# Minibinder variants against an IS200-like transposase domain

The target was a bacterial protein containing a transposase IS200-like domain.

Target sequence: MARPLRIEYEGAWYHVMNRGAGRRVTFPDGDAYQRFLDTLAETVDRFRIEVHAYCLMPNHYHLLLRTPFANLGRAMRHLDGVYTQRYNRVAGTDGPLFRGRYKAILVESDAYLLTVSRYIHRNPIDCLTPLTAELEGWRWSSYPEYIGARPSAPWIRGEGVKS

The starting design was a helical minibinder of 84 residues: MKKLIKMFKKAAKKFKESGDEEALEDALVYFLSIMGEKGFEPNPRDIDLMLQIDKLDEETKKKKLKKMLKELGLTEEDLDEEEQ

The site spanned target strands carrying Met17, Arg19, His60, Lys103 and Ile105, a helix carrying Tyr112, Thr115 and Tyr119, and loops carrying Arg99 and Glu108. No binding measurements lie behind this account; every structure and outcome was computed.

Each variant was built on, and compared with, the best design so far, called the reference. Swapped residues always belong to the binder, and their contact partners to the target.

## K3M, M7W and S33W

Lys3 had no stable target contact, Met7 grazed the target's Leu5, and Ser33 hydrogen-bonded to the backbone of Leu106. Swapping all three was predicted to weaken binding severely. No reliable bound arrangement emerged. Tryptophan may have been too bulky for a position so near the target backbone, though the swaps could not be separated.

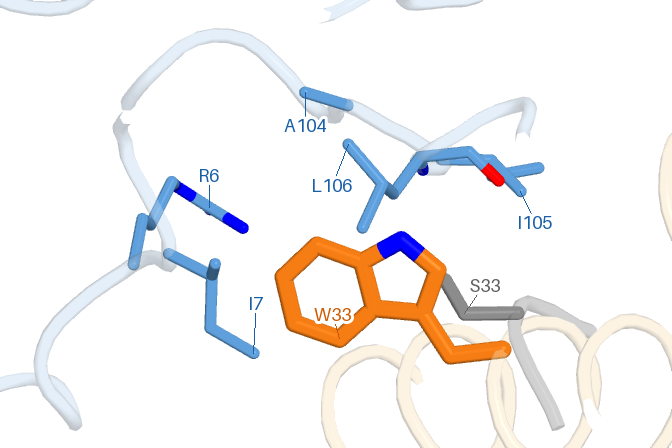
S33W near target Ile105 and Leu106, with the old side chain gray, the new one orange and target residues blue. Only one of the repeated predictions is pictured each time, with dashes for its possible hydrogen bonds; the text counts only contacts that most of the models share.

## F40I, L51E and D54H

Phe40 brushed Tyr112. Leu51 lay against Met17, Arg19 and His60, with a backbone hydrogen bond to Arg19, while Asp54 formed salt bridges with Arg19 and Arg99. The swaps were expected to hurt greatly, and the binder's placement became uncertain. Putting charge into a nonpolar contact and removing the arginines' acidic partner were both plausible causes.

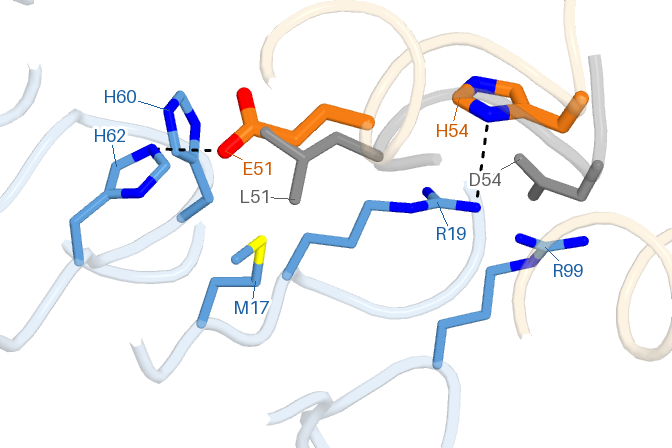
L51E and D54H with target Met17, Arg19, His60 and Arg99.

## S33D and L51R

This variant replaced Ser33, which bonded to the Leu106 backbone, and Leu51, which rested on Met17, Arg19 and His60. It was predicted to be highly damaging and gave no dependable complex. Arginine at 51 would bring positive charge beside the target's Arg19, and aspartate cannot donate a hydrogen bond as serine can.

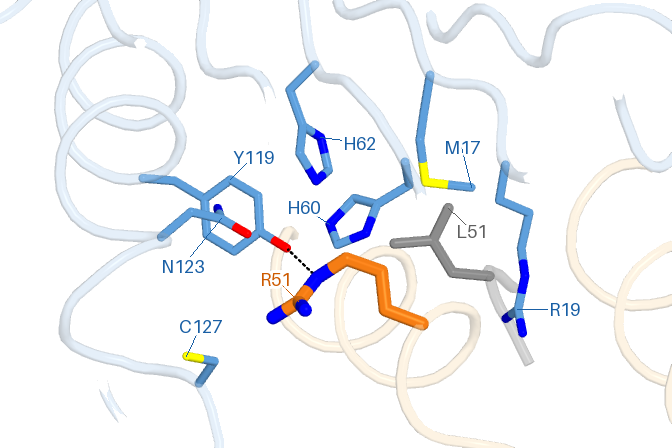
L51R among target Met17, Arg19, His60 and His62.

## E41S and L51V

Glu41 leaned on Thr115, and Leu51 on Met17, Arg19 and His60. Together the swaps were expected to reduce affinity. Ser41 stayed against Thr115 and added a hydrogen bond to it. Val51 kept the backbone bond to Arg19 and the His60 contact but no longer packed against Met17 or Arg19, suggesting it was too short.

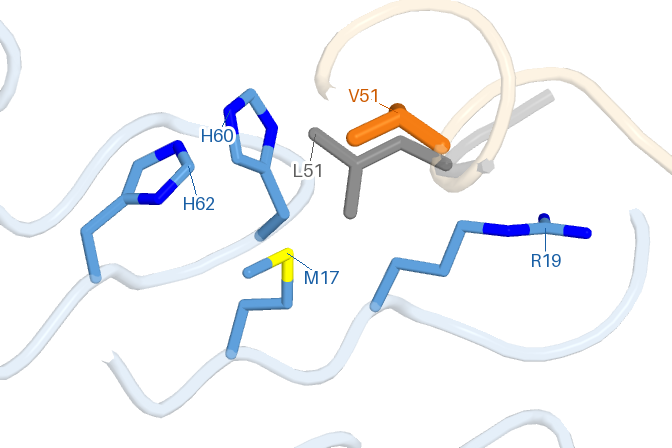
L51V beside target Met17, Arg19, His60 and His62.

## L4V and L51R

Leu4 made no lasting target contact, whereas Leu51 sat against Met17, Arg19 and His60. The pair was predicted to impair binding severely, leaving the bound position unresolved. L51R had now fared badly with two different companions, which pointed to the arginine as the likely cause.

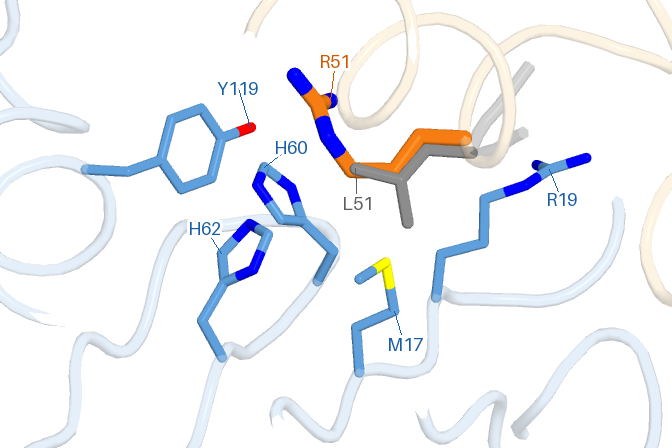
L51R with target Met17, Arg19, His60 and Tyr119.

## Y30R and L32A

Tyr30 had no consistent partner. Leu32 packed against Ile105, and its backbone hydrogen-bonded to Tyr112. These swaps were expected to hurt, and no trustworthy complex was obtained. Alanine probably left Ile105 less well covered, though Arg30 may also have contributed.

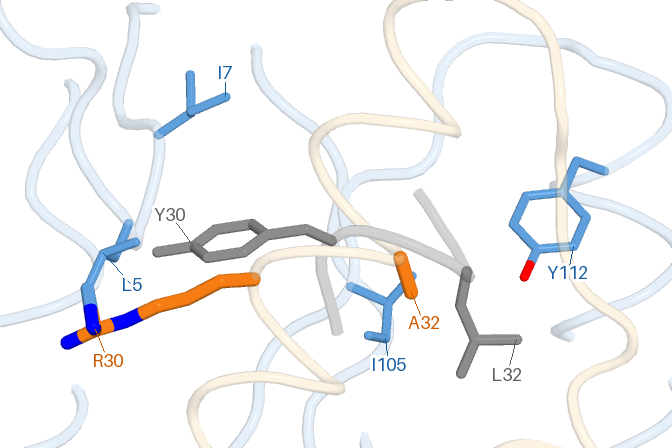
Y30R and L32A near target Ile7, Ile105 and Tyr112.

## E37D and I47E

Glu37 lay near the similarly charged Glu108, and Ile47 contacted Met17 and Tyr119. The swaps were predicted to be tolerated, with little net change, and were not kept. Asp37 hydrogen-bonded to the backbone of Glu108 and Ser109. Glu47 lost Met17 but stayed against Tyr119 and hydrogen-bonded to it. These polar gains may have offset the losses, which included the salt bridge from binder Glu25 to target Lys103.

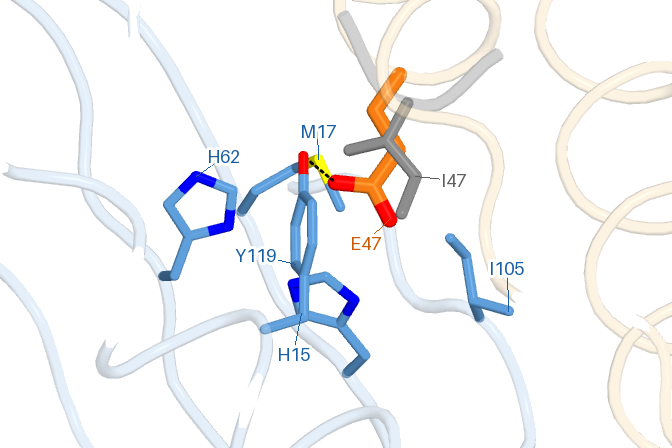
I47E beside target Met17 and Tyr119.

## K3G, S33Y and F40W

Lys3 lacked a steady partner, Ser33 bonded to the Leu106 backbone, and Phe40 only skimmed Tyr112. This combination was predicted to weaken binding. With no reliable complex, the cause stayed open: tyrosine may have crowded position 33, or glycine may have loosened the binder's first helix.

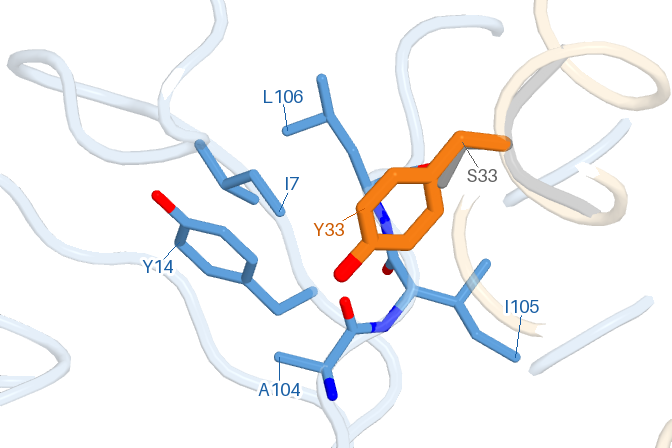
S33Y near target Ile105 and Leu106, with the variant overlaid on the reference's pose.

## L32K and E37L

Leu32 covered Ile105 and made a backbone bond to Tyr112, while Glu37 sat near Glu108. Affinity was expected to fall with these swaps, and the binder could not be placed with confidence. Leu37 removed an apparent charge repulsion, but lysine was probably a poor partner for the nonpolar Ile105.

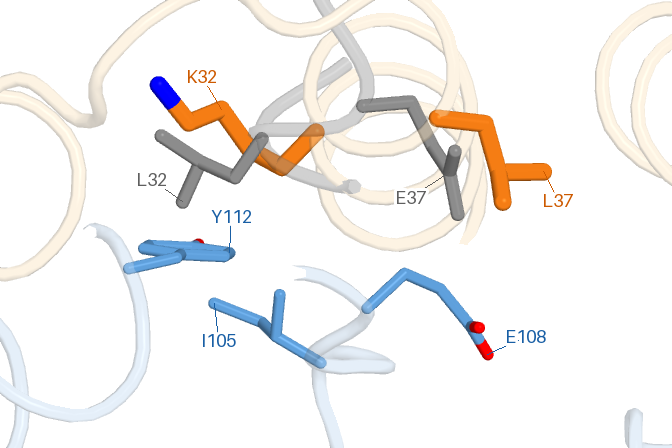
L32K and E37L with target Ile105, Glu108 and Tyr112.

## M7L and E25L

Met7 lightly touched Leu5, and Glu25 formed a salt bridge with Lys103. The swaps were expected neither to help nor to hurt appreciably, so the reference stayed. Leu7 met Ile7, Leu25 lay along Lys103, and the binder's Glu22 took over the salt bridge. That nearby acid may have made Glu25 dispensable.

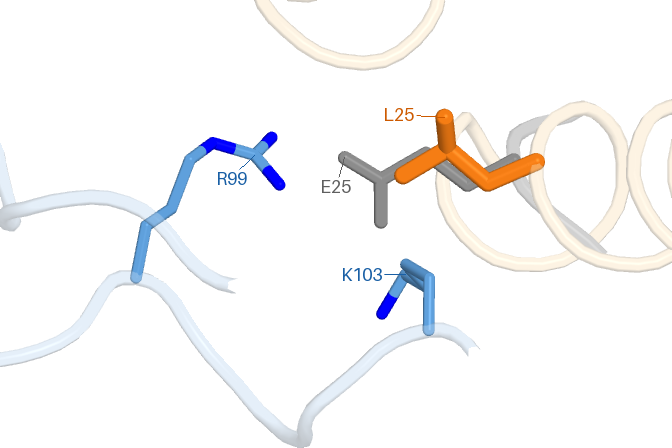
E25L beside target Arg99 and Lys103.

## S33Q and L51D

Ser33, the partner of the Leu106 backbone, became glutamine, and Leu51, set against Met17, Arg19 and His60, became aspartate. Binding was predicted to weaken sharply, with no credible bound arrangement. Even with Arg19 nearby, an acid seemed unable to replace leucine's packing, although the longer residue at 33 might have shared the blame.

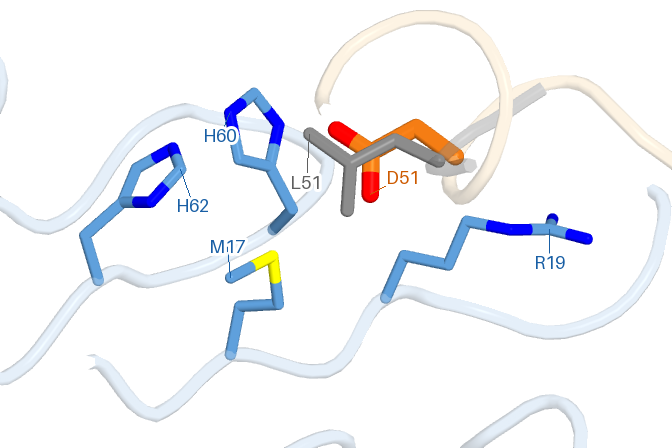
L51D among target Met17, Arg19 and His60, with the variant overlaid on the reference's pose.

## E22P and L51I

Glu22 grazed Gly100, and Leu51 contacted Met17, Arg19 and His60. The swaps were predicted to be damaging, and the complex was poorly defined. Isoleucine is as hydrophobic as leucine but branches nearer the backbone, so shape may have mattered. Proline could also have disturbed the binder's second helix.

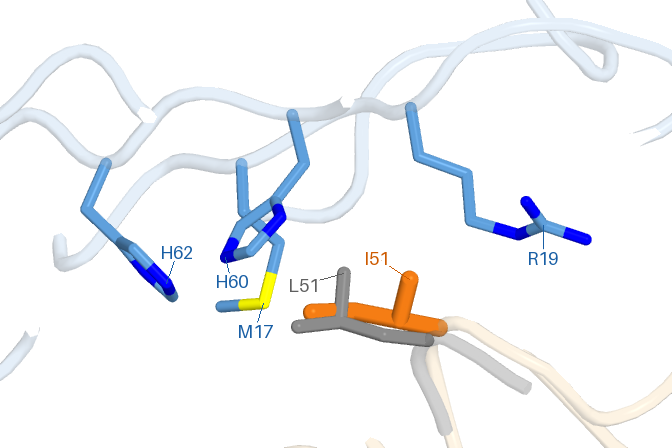
L51I with target Met17, Arg19, His60 and His62.

## K10L and K64L

Neither Lys10, in the binder's first helix, nor Lys64, in its fourth, had a stable target contact. Replacing both was predicted to improve binding, and this variant became the reference.

Neither leucine gained a steady partner, so direct contacts did not explain the result. Elsewhere, binder Met7 reached target Pro4, binder Glu22 paired with target Arg3, and binder Ser33 packed against target Leu106. The leucines may have steadied the binder's fold, or the loss of positive charge may have suited an arginine-rich site.

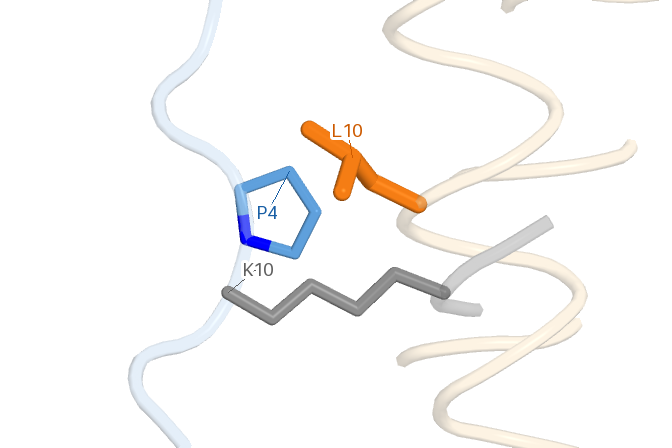
K10L near target Pro4.

## M7H and M50L

In the reference, Met7 rested on Pro4 and Ile7, and Met50 on Met17 and Lys103. The swaps were expected to enhance affinity greatly and were carried forward.

His7 kept only Ile7, while Leu50 had the same partners as methionine. Binder Pro42 shifted from target Tyr112 to Val116, binder Ile47 gained contact with target Met17, and binder Glu25 lost its salt bridge to target Lys103. The less flexible leucine may have seated the third helix better, but these modest changes hardly explained so large a gain, and neither swap was tested alone.

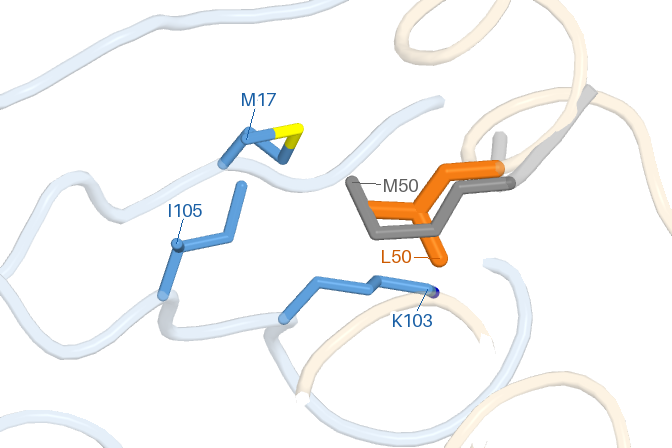
M50L against target Met17, Lys103 and Ile105.

## G36D and E37F

Gly36 just reached Tyr112. In this reference, Glu37 hydrogen-bonded to Ser109 and to the backbone of Glu108 and Ser109, and packed against Glu108 and Tyr112. The variant was predicted to impair binding and was set aside.

Asp36 took over those hydrogen bonds, and Phe37 touched only Glu108. However, binder Leu32 lost its backbone bond to target Tyr112, and binder Pro42 left target Val116 and Tyr119. Moving the acid one position may have displaced the neighboring packing.

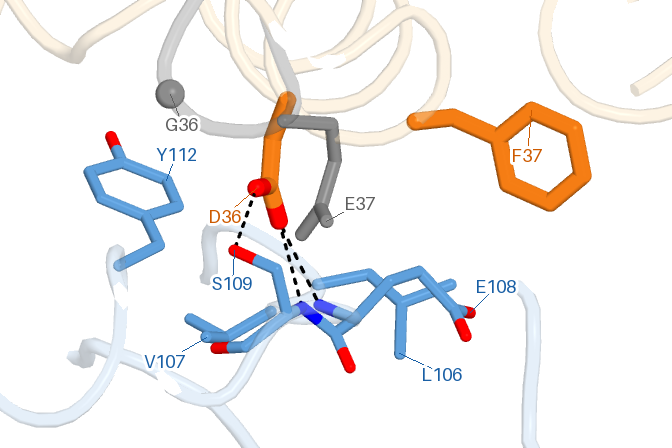
G36D and E37F beside target Glu108, Ser109 and Tyr112.

## E17K, S33P and L51V

Glu17 had no regular partner, Ser33 bonded to and packed against Leu106, and Leu51 contacted Met17, Arg19 and His60. The set was expected to reduce affinity substantially.

Lys17 found no partner. Pro33 touched Ile105 and Leu106 but lost the hydrogen bond, and Val51 again packed only against His60. Binder Leu32 and Glu37 also lost bonds to target Tyr112 and Glu108, respectively. Proline probably distorted the second helix, compounding valine's short reach.

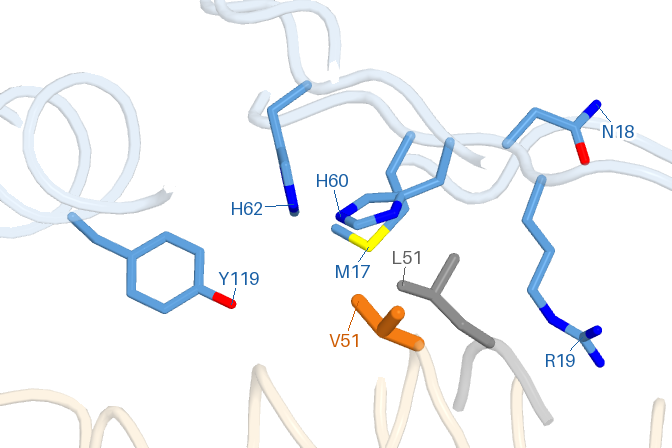
L51V with target Met17, Asn18, Arg19 and His60.

## E37Q, L50V and I53T

Glu37 bonded to the Glu108–Ser109 loop, Leu50 lay on Met17 and Lys103, and Ile53 brushed Arg99. The swaps were predicted to weaken binding.

Gln37 hydrogen-bonded to Glu108 but lost Ser109 and Tyr112. Val50 kept leucine's partners, and Thr53 had none. Binder Ile47 slipped off target Met17, and binder Pro42 off target Val116 and Tyr119. The acid's hydrogen bonds may have been worth more than relief from charge repulsion, and the smaller valine may have loosened the packing.

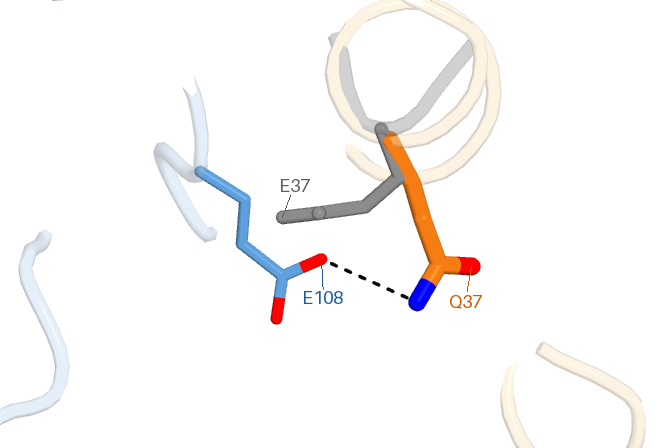
E37Q beside target Glu108, with the reference binder overlaid on the new pose.

## K3R, K14Y and P42I

Lys3 lay against Ile7, Lys14 skimmed the target's Met1, Ala2 and Arg3, and Pro42 contacted Thr115, Val116 and Tyr119. These swaps were predicted to be advantageous, and the variant became the reference.

The binder's Arg3 retained Ile7, added Tyr9 and formed a salt bridge with Glu108. Tyr14 packed along target Met1 through Pro4 and hydrogen-bonded to the Met1 backbone. Ile42 kept proline's partners and added Tyr112. Binder Leu10 also reached target Pro4. Each swap broadened the interface, so any could have contributed.

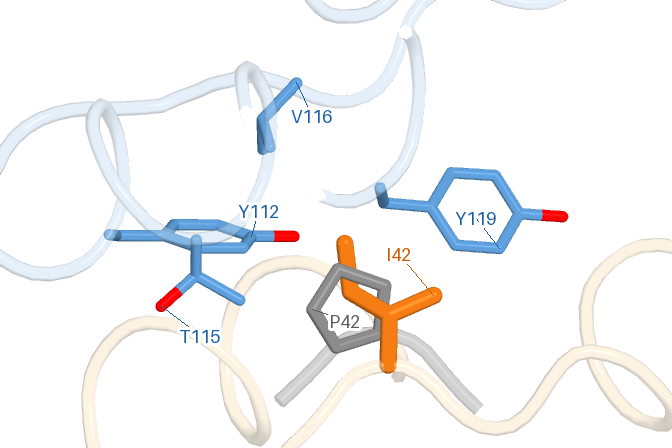
P42I against target Tyr112, Thr115, Val116 and Tyr119.

## The final design

The best design overall carried K3R, M7H, K10L, K14Y, P42I, M50L and K64L. It was predicted to bind far more strongly than the starting design, with a confidently modelled interface.

Final sequence: MKRLIKHFKLAAKYFKESGDEEALEDALVYFLSIMGEKGFEINPRDIDLLLQIDKLDEETKKKLLKKMLKELGLTEEDLDEEEQ

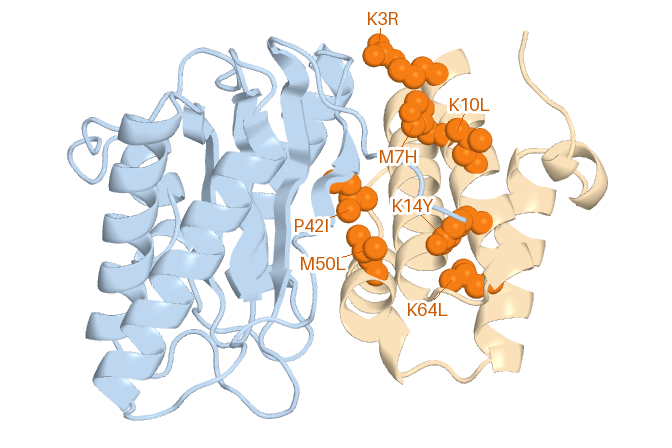
The whole final complex, with the target pale blue, the binder pale orange and side chains that differ from the start as orange spheres.

## What the predictions favored for this target

The predictions favored nonpolar packing across the strands and helix: binder Leu51 against target Met17, Arg19 and His60, Leu50 against Met17 and Lys103, Leu32 against Ile105, and Ile42 along Tyr112 to Tyr119. The binder's first helix added contact with the target's N-terminal segment through Arg3, His7, Leu10 and Tyr14.

The favored polar residues were a small hydrogen-bonding serine at binder position 33, an acid at 37 for the target's Glu108–Ser109 loop, and acids facing target arginines, such as Asp54 at Arg19 and Arg99. Binder positions 25 and 47 appeared more forgiving.

The changes to avoid were charged or beta-branched residues at 51, larger residues or proline at 33, alanine or lysine at 32, and uncharged residues at 37. Because every variant combined swaps, these preferences remained inferences, best supported at positions 51 and 33.